Student: What is the target?

Tutor: An acylphosphatase from Actinomycetes, possibly just one domain. Its sequence: MSTQVRALIWVEGTVQGVGYRWWVTQHAERLGLVGHARNLSDGRVEIEAQGGSEAVQELIDMVTERRPRARRPGYTTGFLVEHHPPRPRAAGFHPW

The starting binder, a nanobody numbered sequentially along its chain: QVQLQESGGGLVQAGGSLRLSCAASRSISIFYAMNWYRQPPGMQRELVATIKISGRTKYADSVKGRFTISRDRARNTVYLQMNSLKPEDTGVYYCNAKQGGFSGGEEYDYWGQGTQVTVSS

Predicted complex (target, then binder):
């Protein structure tokens, strides 16, 4: 059983209204992660990702990559990443 | 503005251990990578270890298995545990933090002042 980890990521830039939450959701689902991607009123996108440590690391790498090889919608200008204990009974990944 | 301050260097006999610390004046949760570099006497500065914001790590071949980079996000500090030290590990060790550099954006490179590590035989 892989170690369960939980990360919260806030992404800054031109990231709302450009398909960014959908892009995150597709990759999170592919990686088997639970959590959400949510537009905040200040223009940021909030991402919560919980799952195996490698899967969470991969999602963090994808959203924080400076020059992504895969097409990432919008333009990222910055981020903040926090790690937190896993939540019990988490299910699904929600593009809120 | 980000300030980085290294500590923990010193003189140690071959086979010994040291732990370097790098305290950041701001949250390290905003840097896409934090690194340790070293500059041996008379040589160019070289990358020793990287920790990415994701937690993934990389090491120079010359230090794999002997050095471990880690971080304490609550203290905004990055560490380099150096075990089984050799005379060739002698040099000034620098902490480095990288921010920005997204498409079309500014790239910021922050450096500490360095801490001397001397390994005697």
């Amino acid at each position: 059983m892989s170690t369960q980890v939980r990360a919260l990521i806030w992404v800054e830039g031109t990231v709302q209204g450009v398909g960014y939450r959908w892009w995150v959701t597709q990759h999170a689902e592919r990686l088997g992660l639970v959590g959400h991607a949510r537009n905040l009123s200040d223009g940021r996108v909030e991402i919560e990702a919980q799952g195996g440590s490698e899967a969470v690391q991969e999602l963090i790498d994808m959203v924080t990559e400076r020059r992504p090889r895969a097409r990432r919608p919008g333009y990222t200008t910055g981020f903040l990443v926090e790690h937190h204990p896993p939540r019990p009974r988490a299910a699904g990944f929600h593009p809120w | 503005q980000v300030q980085l301050q290294e500590s923990g260097g010193g003189l140690v006999q071959a086979g010994g251990s040291l732990r370097l610390s790098c305290a950041a004046s701001r949250s390290i949760s905003i840097f896409y990578a934090m690194n340790w570099y070293r500059q041996p006497p008379g040589m160019q500065r070289e990358l020793v270890a990287t920790i990415k914001i994701s937690g993934r790590t990389k090491y120079a071949d010359s230090v794999k298995g002997r050095f471990t980079i880690s971080r304490d996000r609550a203290r905004n500090t990055v560490y380099l545990q150096m075990n089984s030290l050799k005379p060739e590990d002698t040099g000034v060790y620098y902490c480095n933090a990288k921010q920005g550099g997204f498409s079309g954006g500014e790239e910021y490179d922050y450096w500490g002042q360095g801490t001397q590590v001397t390994v005697s035989s």

Student: And the site?

Tutor: It spans a target helix carrying Glu58, Asp61 and Thr64, a loop with Glu65 and Arg66, and strand residues from Tyr75 to His83. Every structure and binding effect here is computed, not measured.

Student: Round one puts glutamate in place of Tyr32 in CDR1 and valine in place of Ile53 in CDR2. Weaker or stronger?

Tutor: Stronger, as predicted, so both carry forward. Tyr32 lay against target Arg66 and Phe79; Glu32 touches target Glu65 and hydrogen-bonds to Arg66's backbone, where its negative charge may suit the arginine. Valine keeps isoleucine's contacts with target Thr64, Phe79 and Val81.

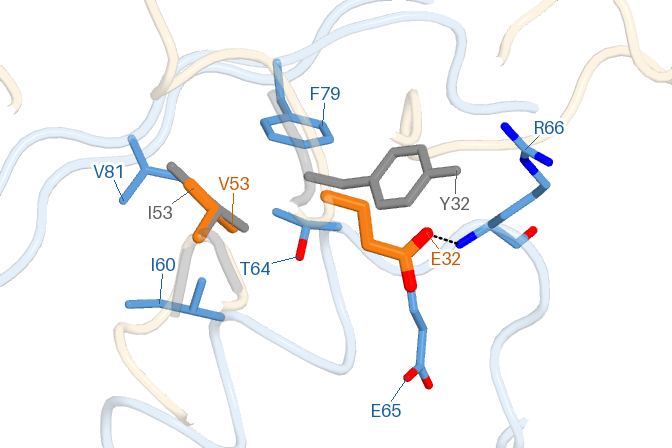
Valine 53 and glutamate 32 near target Arg66 and Phe79, with old side chains gray, new ones orange and target residues blue. Here and below, any dashes link polar atoms that lie close in one sampled model; a bond that most other predictions lack is treated as absent in the text.

Student: With asparagine in place of Ile30 and Arg56, and arginine in place of Glu32, does the hold change?

Tutor: Yes, the predicted hold drops sharply. Asn30, like isoleucine, only grazes the target. Arg32 brings positive charge against target Arg66, while Asn56 in CDR2 trades salt bridges to target Glu58 and Asp61 for one hydrogen bond. Either could hurt.

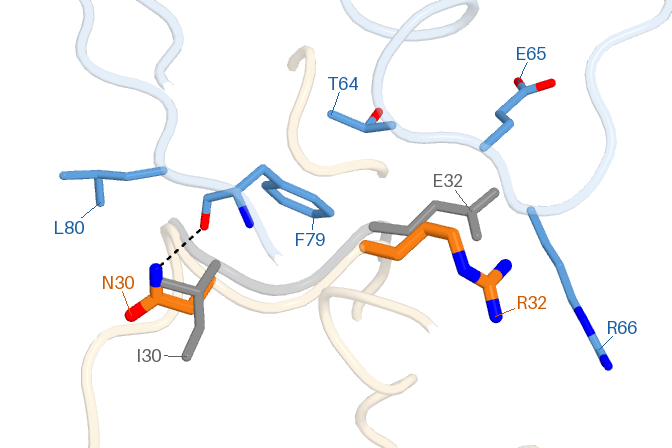
Arginine 32 and asparagine 30 near target Arg66, Phe79 and Leu80.

Student: Does tryptophan in place of Arg56, with CDR3 glutamate in place of Gly101 and tyrosine in place of Phe102, outperform the best design so far?

Tutor: No, it is predicted to underperform badly, with no reliable placement. Tryptophan cannot make Arg56's salt bridges, and glutamate may crowd the backbone bonds from Gly101 and Phe102 to target Thr64 and Thr76.

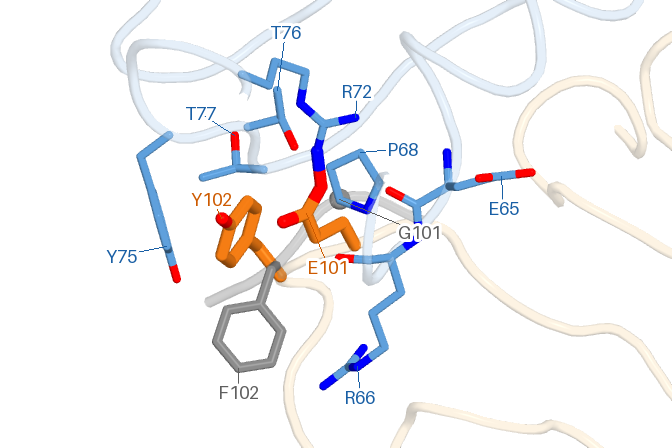
Glutamate 101 and tyrosine 102 near target Arg66 and Thr76.

Student: Weaker or stronger: aspartate in place of Ser54 in CDR2, and phenylalanine in place of Tyr108 in CDR3?

Tutor: Far weaker by prediction, and its position is uncertain. Tyr108 only brushed the target, but Ser54 hydrogen-bonded to target Asp61, which would probably repel an aspartate.

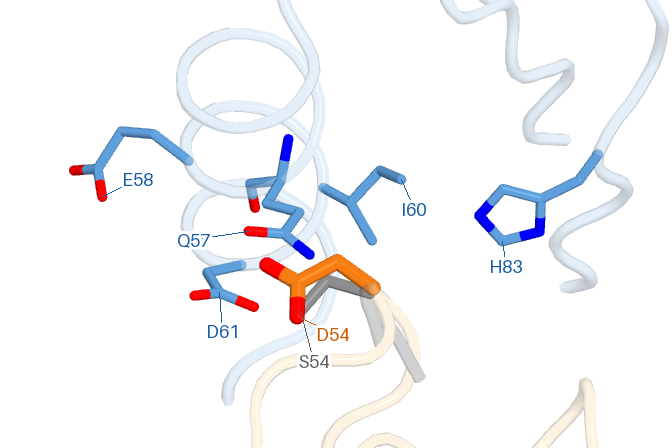
Aspartate 54, overlaid on the earlier pose, near target Asp61.

Student: Do threonine in place of Ser29 and glutamate in place of Phe31, both in CDR1, alter the hold?

Tutor: Yes, it loses much of its modelled hold. Ser29's hydrogen bonds to target Val81's backbone vanish, perhaps because branched threonine fits poorly. Position 31 only skims target Phe79 either way. Binder Lys52 also swaps its salt bridge from target Asp61 to Glu65.

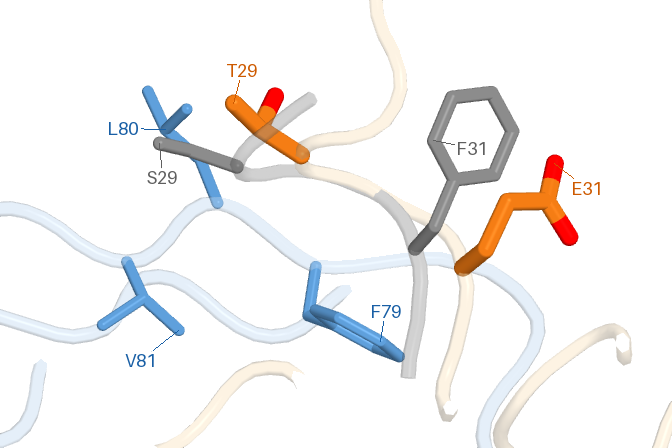
Threonine 29 and glutamate 31 near target Phe79 and Val81.

Student: Does glutamate in place of both Val53 and Ser54, plus tryptophan in place of Phe102, do better?

Tutor: No, far worse in the prediction, with no trustworthy pose. One glutamate would likely face target Phe79 and Val81, which are greasy, and the other acidic Asp61. Tryptophan's share is unclear.

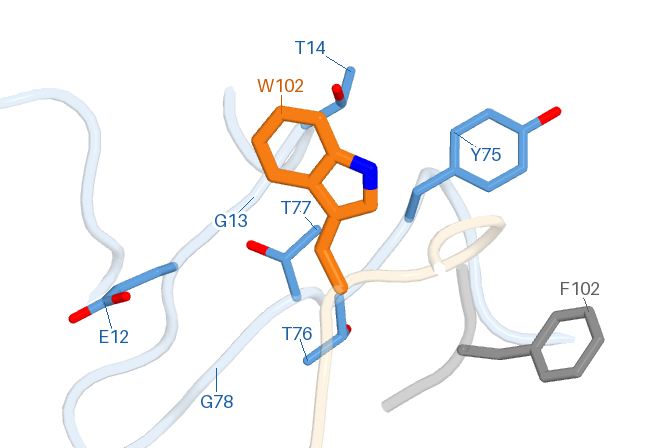
Tryptophan 102, overlaid on the earlier pose, near target Tyr75 and Thr76.

Student: Tyrosine in place of Arg56, leucine in place of Gly101, isoleucine in place of Phe102: weaker or stronger?

Tutor: Much weaker, as computed, and not dependably docked. Position 56 again loses its charge, and leucine adds bulk where glycine approached the target's backbone.

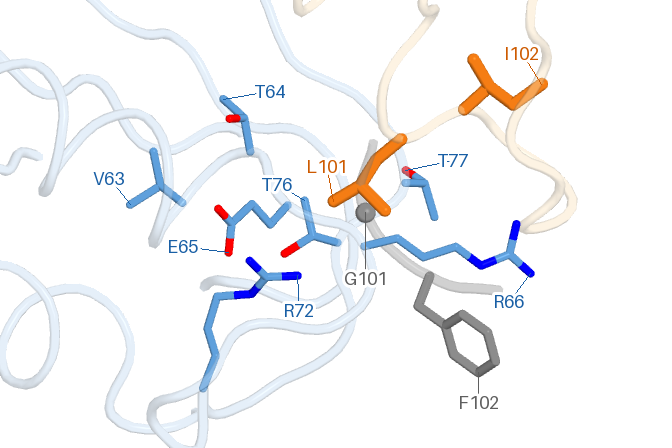
Leucine 101 and isoleucine 102 near target Thr64 and Thr76.

Student: Is the hold different with asparagine in place of Lys52 and histidine in place of Ser54, in CDR2?

Tutor: Yes, it is expected to loosen greatly, with no settled pose. Both original residues bonded to target Asp61. Asparagine cannot form lysine's salt bridge, and histidine may be too large beside the helix.

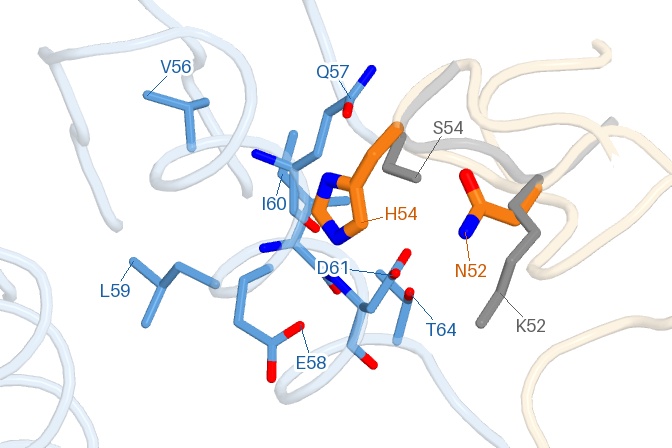
Histidine 54 and asparagine 52, overlaid on the earlier pose, near target Asp61.

Student: Does valine in place of Phe31, with tryptophan in place of Arg56, come out ahead?

Tutor: No, far behind by prediction, with its placement in doubt. Phe31 made little contact, so I suspect the loss of Arg56's charge beside the target's acidic helix.

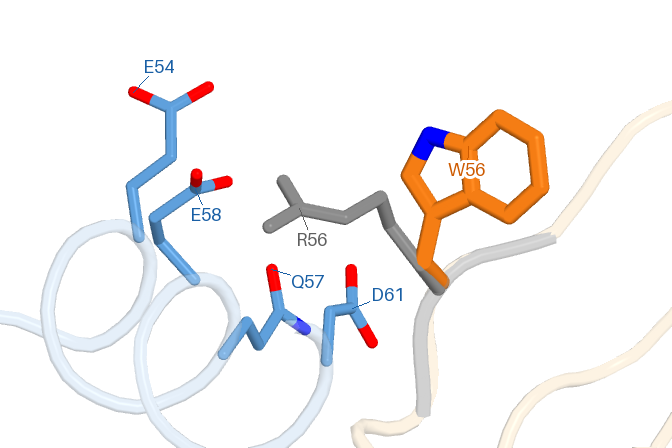
Tryptophan 56, overlaid on the earlier pose, near target Glu58 and Asp61.

Student: Weaker or stronger: methionine in place of Phe31, leucine in place of Glu32, and arginine in place of Gly101?

Tutor: Predicted far weaker, without a credible pose. Leucine's side chain cannot hydrogen-bond to target Arg66's backbone, and Arg101 would bring bulk and like charge near that residue.

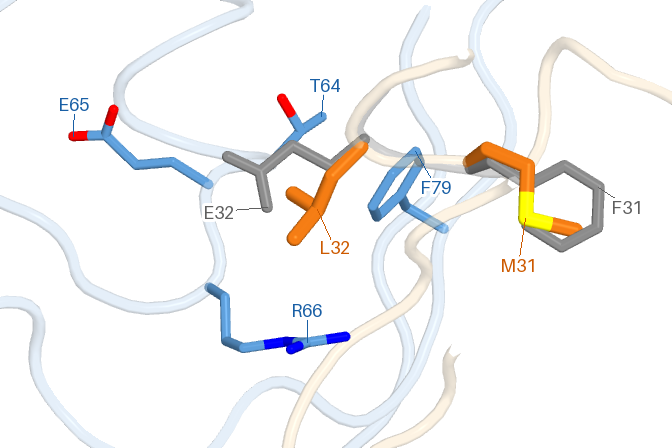
Leucine 32 and methionine 31, overlaid on the earlier pose, near target Arg66 and Phe79.

Student: Do glycine in place of Ser29, tryptophan in place of Phe102, and arginine in place of CDR3's Glu106 change the hold?

Tutor: Yes, it is predicted to hold better, and all three stay. Gly29 retains the backbone bond to target Val81. Trp102 keeps phenylalanine's backbone bond to target Thr76 and adds packing against Arg66 and Tyr75, a plausible benefit of its broader ring. Position 106 makes no lasting contact either way. Round six's trouble thus more likely came from its glutamates.

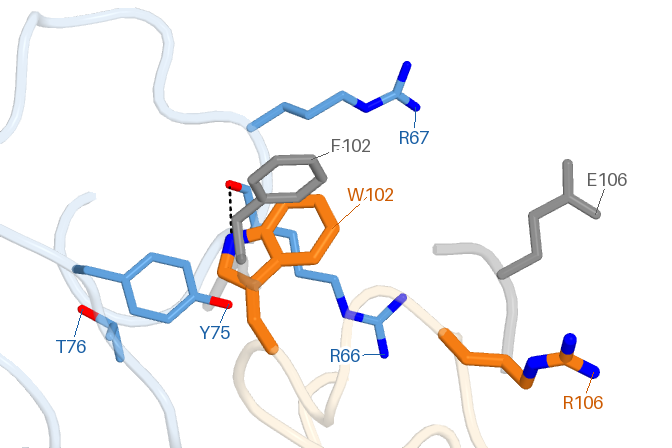
Tryptophan 102 and arginine 106, with target Arg66, Tyr75 and Thr76.

Student: Does valine in place of Gly29, with glutamate in place of Val53, outperform that design?

Tutor: No, predicted binding falls steeply and the pose is unreliable. Valine branches like the earlier threonine and may disturb the bond to target Val81. Glu53 would again put charge on the greasy patch.

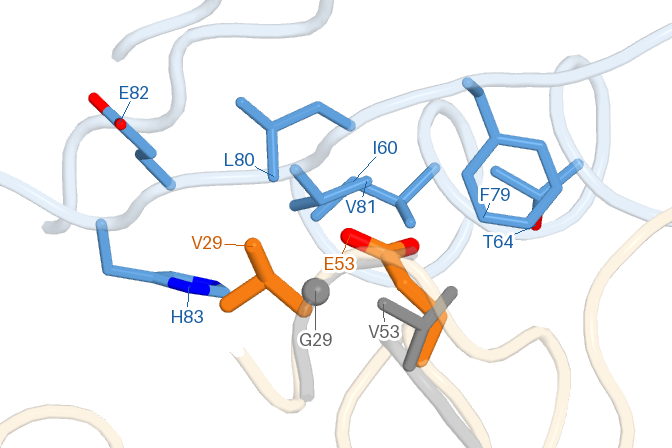
Glutamate 53 and valine 29, overlaid on the earlier pose, near target Phe79 and Val81.

Student: Asparagine in place of Glu32 and threonine in place of Ser54: weaker or stronger?

Tutor: Far weaker in the model, with no convincing placement. Glu32 touches the target only lightly at this stage, though its charge may matter. Threonine's extra methyl may not fit where serine meets target Gln57 and Ile60.

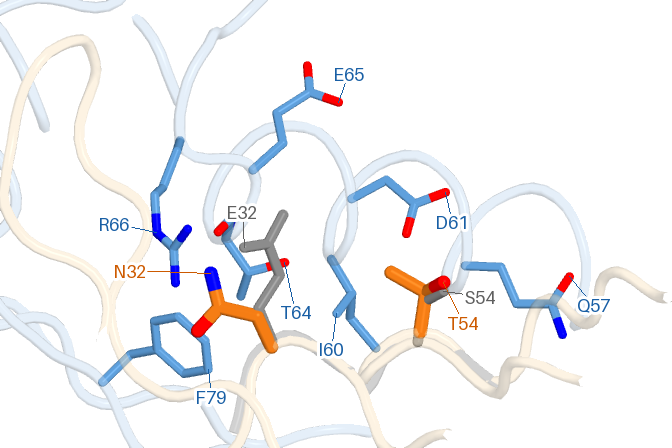
Threonine 54 and asparagine 32, overlaid on the earlier pose, near target Ile60 and Arg66.

Student: With leucine in place of Lys98 and serine in place of Gly105, in CDR3, does it hold differently?

Tutor: Yes, better by prediction, so both are kept. The contacts don't explain it: neither position steadily touches the target before or after, and binder Glu107 loses its salt bridge to target Arg66.

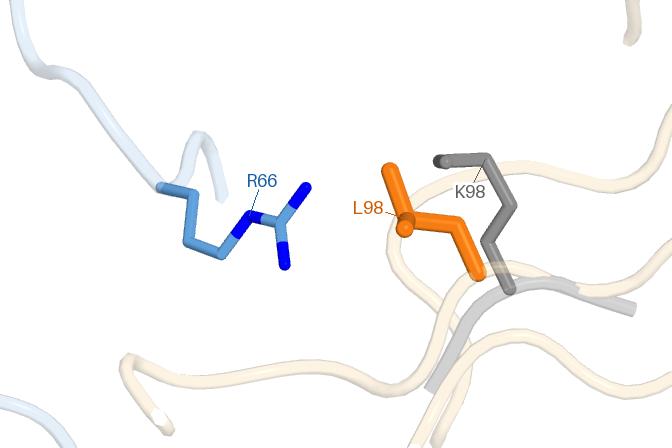
Leucine 98, shown with target Arg66.

Student: Do serine in place of CDR1's Ala33, glutamate in place of Tyr108, and glutamine in place of CDR3's Asp109 improve on it?

Tutor: Yes, this variant is predicted to outperform, and it becomes the best design so far. Tyr108 had no steady contact, whereas Glu108 forms a salt bridge with target Arg66, which binder Glu32 now also rests against. Positions 33 and 109 stay off the interface, so the bridge is the likeliest cause, though not isolated.

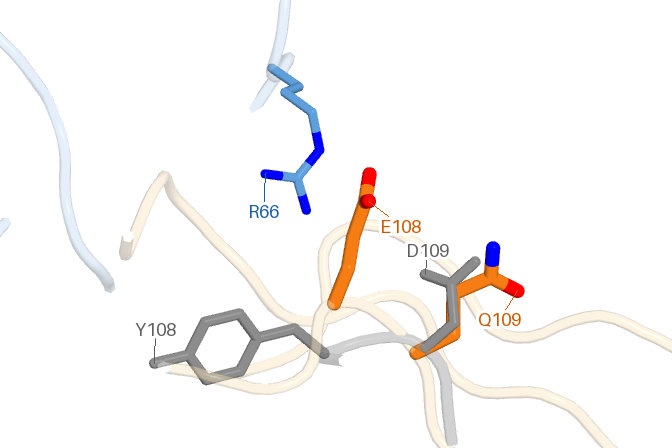
Glutamate 108 and glutamine 109, with target Arg66.

Student: Weaker or stronger in CDR3: isoleucine in place of Gln99, histidine in place of Gly101, and tyrosine in place of Trp102?

Tutor: Weaker, as modelled. All three originals hydrogen-bonded to target Arg66, and those bonds disappear. Tyrosine only grazes target Tyr75, where tryptophan packed.

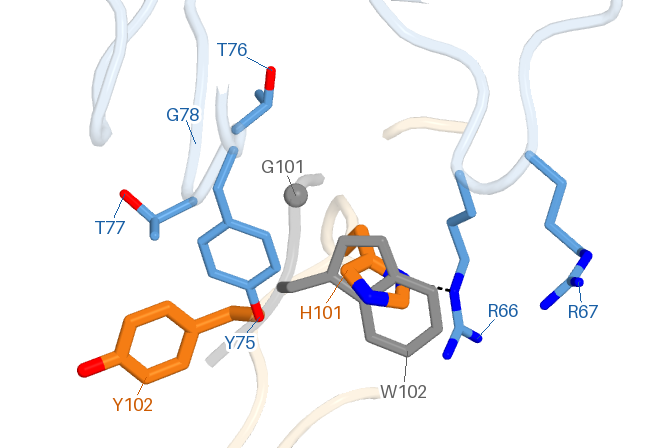
Tyrosine 102 and histidine 101 near target Arg66 and Tyr75.

Student: Does the hold shift with proline in place of CDR2's Gly55, glutamine in place of Gly101, and lysine in place of Arg106?

Tutor: Yes, the predicted loss is large. Pro55 gains packing on target Gln57, and position 106 stays clear. Gln101 leans on target Thr77 instead of bonding to Arg66, which also loses bonds from binder Glu32 and Gln99, suggesting a displaced loop.

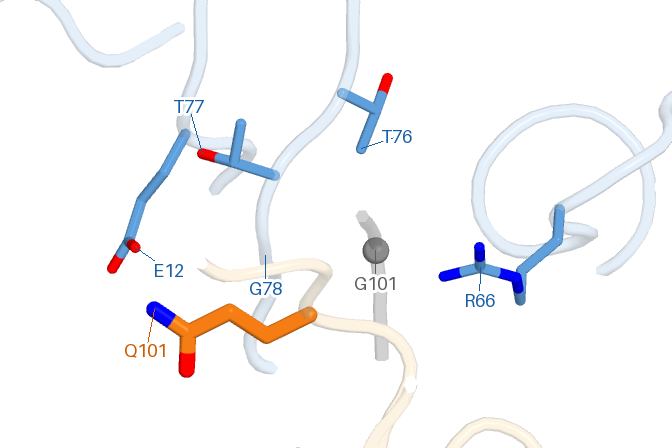
Glutamine 101 near target Arg66 and Thr77.

Student: Does tryptophan in place of CDR3's Gly100, with serine in place of Gly101, beat the best design so far?

Tutor: No, it is predicted to underperform. Gly100 only skimmed the target's strand, and Trp100 packs against target Arg66. But position 101 loses its bond to that arginine and binder Glu32 loses contacts there, perhaps through crowding.

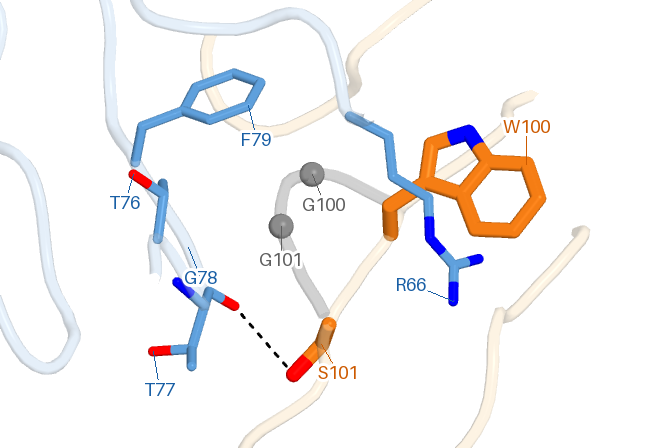
Tryptophan 100 and serine 101 near target Arg66 and Thr77.

Student: Which design is best overall?

Tutor: Round fifteen's, which includes the edits from rounds one, eleven and fourteen. It has a confidently modelled interface and is predicted to bind far better than the start: QVQLQESGGGLVQAGGSLRLSCAASRSIGIFESMNWYRQPPGMQRELVATIKVSGRTKYADSVKGRFTISRDRARNTVYLQMNSLKPEDTGVYYCNALQGGWSGSREEQYWGQGTQVTVSS

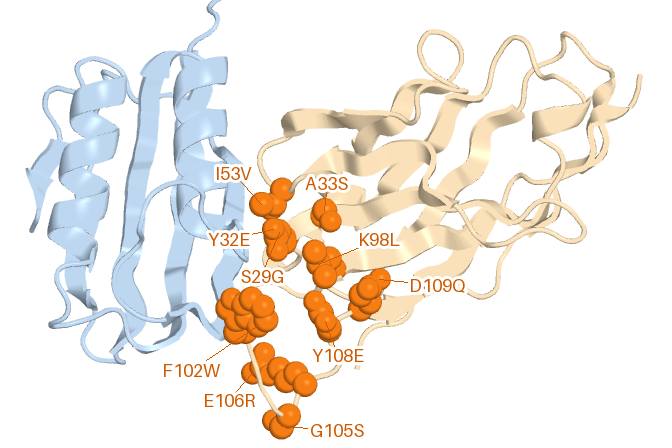
The final complex, target pale blue and binder pale orange, with side chains that differ from the start as orange spheres.

Student: So what does this target want?

Tutor: Edits came in groups, so single positions are inferences. For the target's acidic helix, the predictions favor positive Lys52 and Arg56 with a small Ser54. For target Phe79 and Val81, they favor hydrophobic Val53 and a small, unbranched residue at 29. Around target Arg66, they favor acidic Glu32 and Glu108, backbone bonds from Gln99 and Gly101, and Trp102's broad ring. They argue against acids at 53 or 54, positive charge at 32, removing the charge at 56, and any side chain at 101.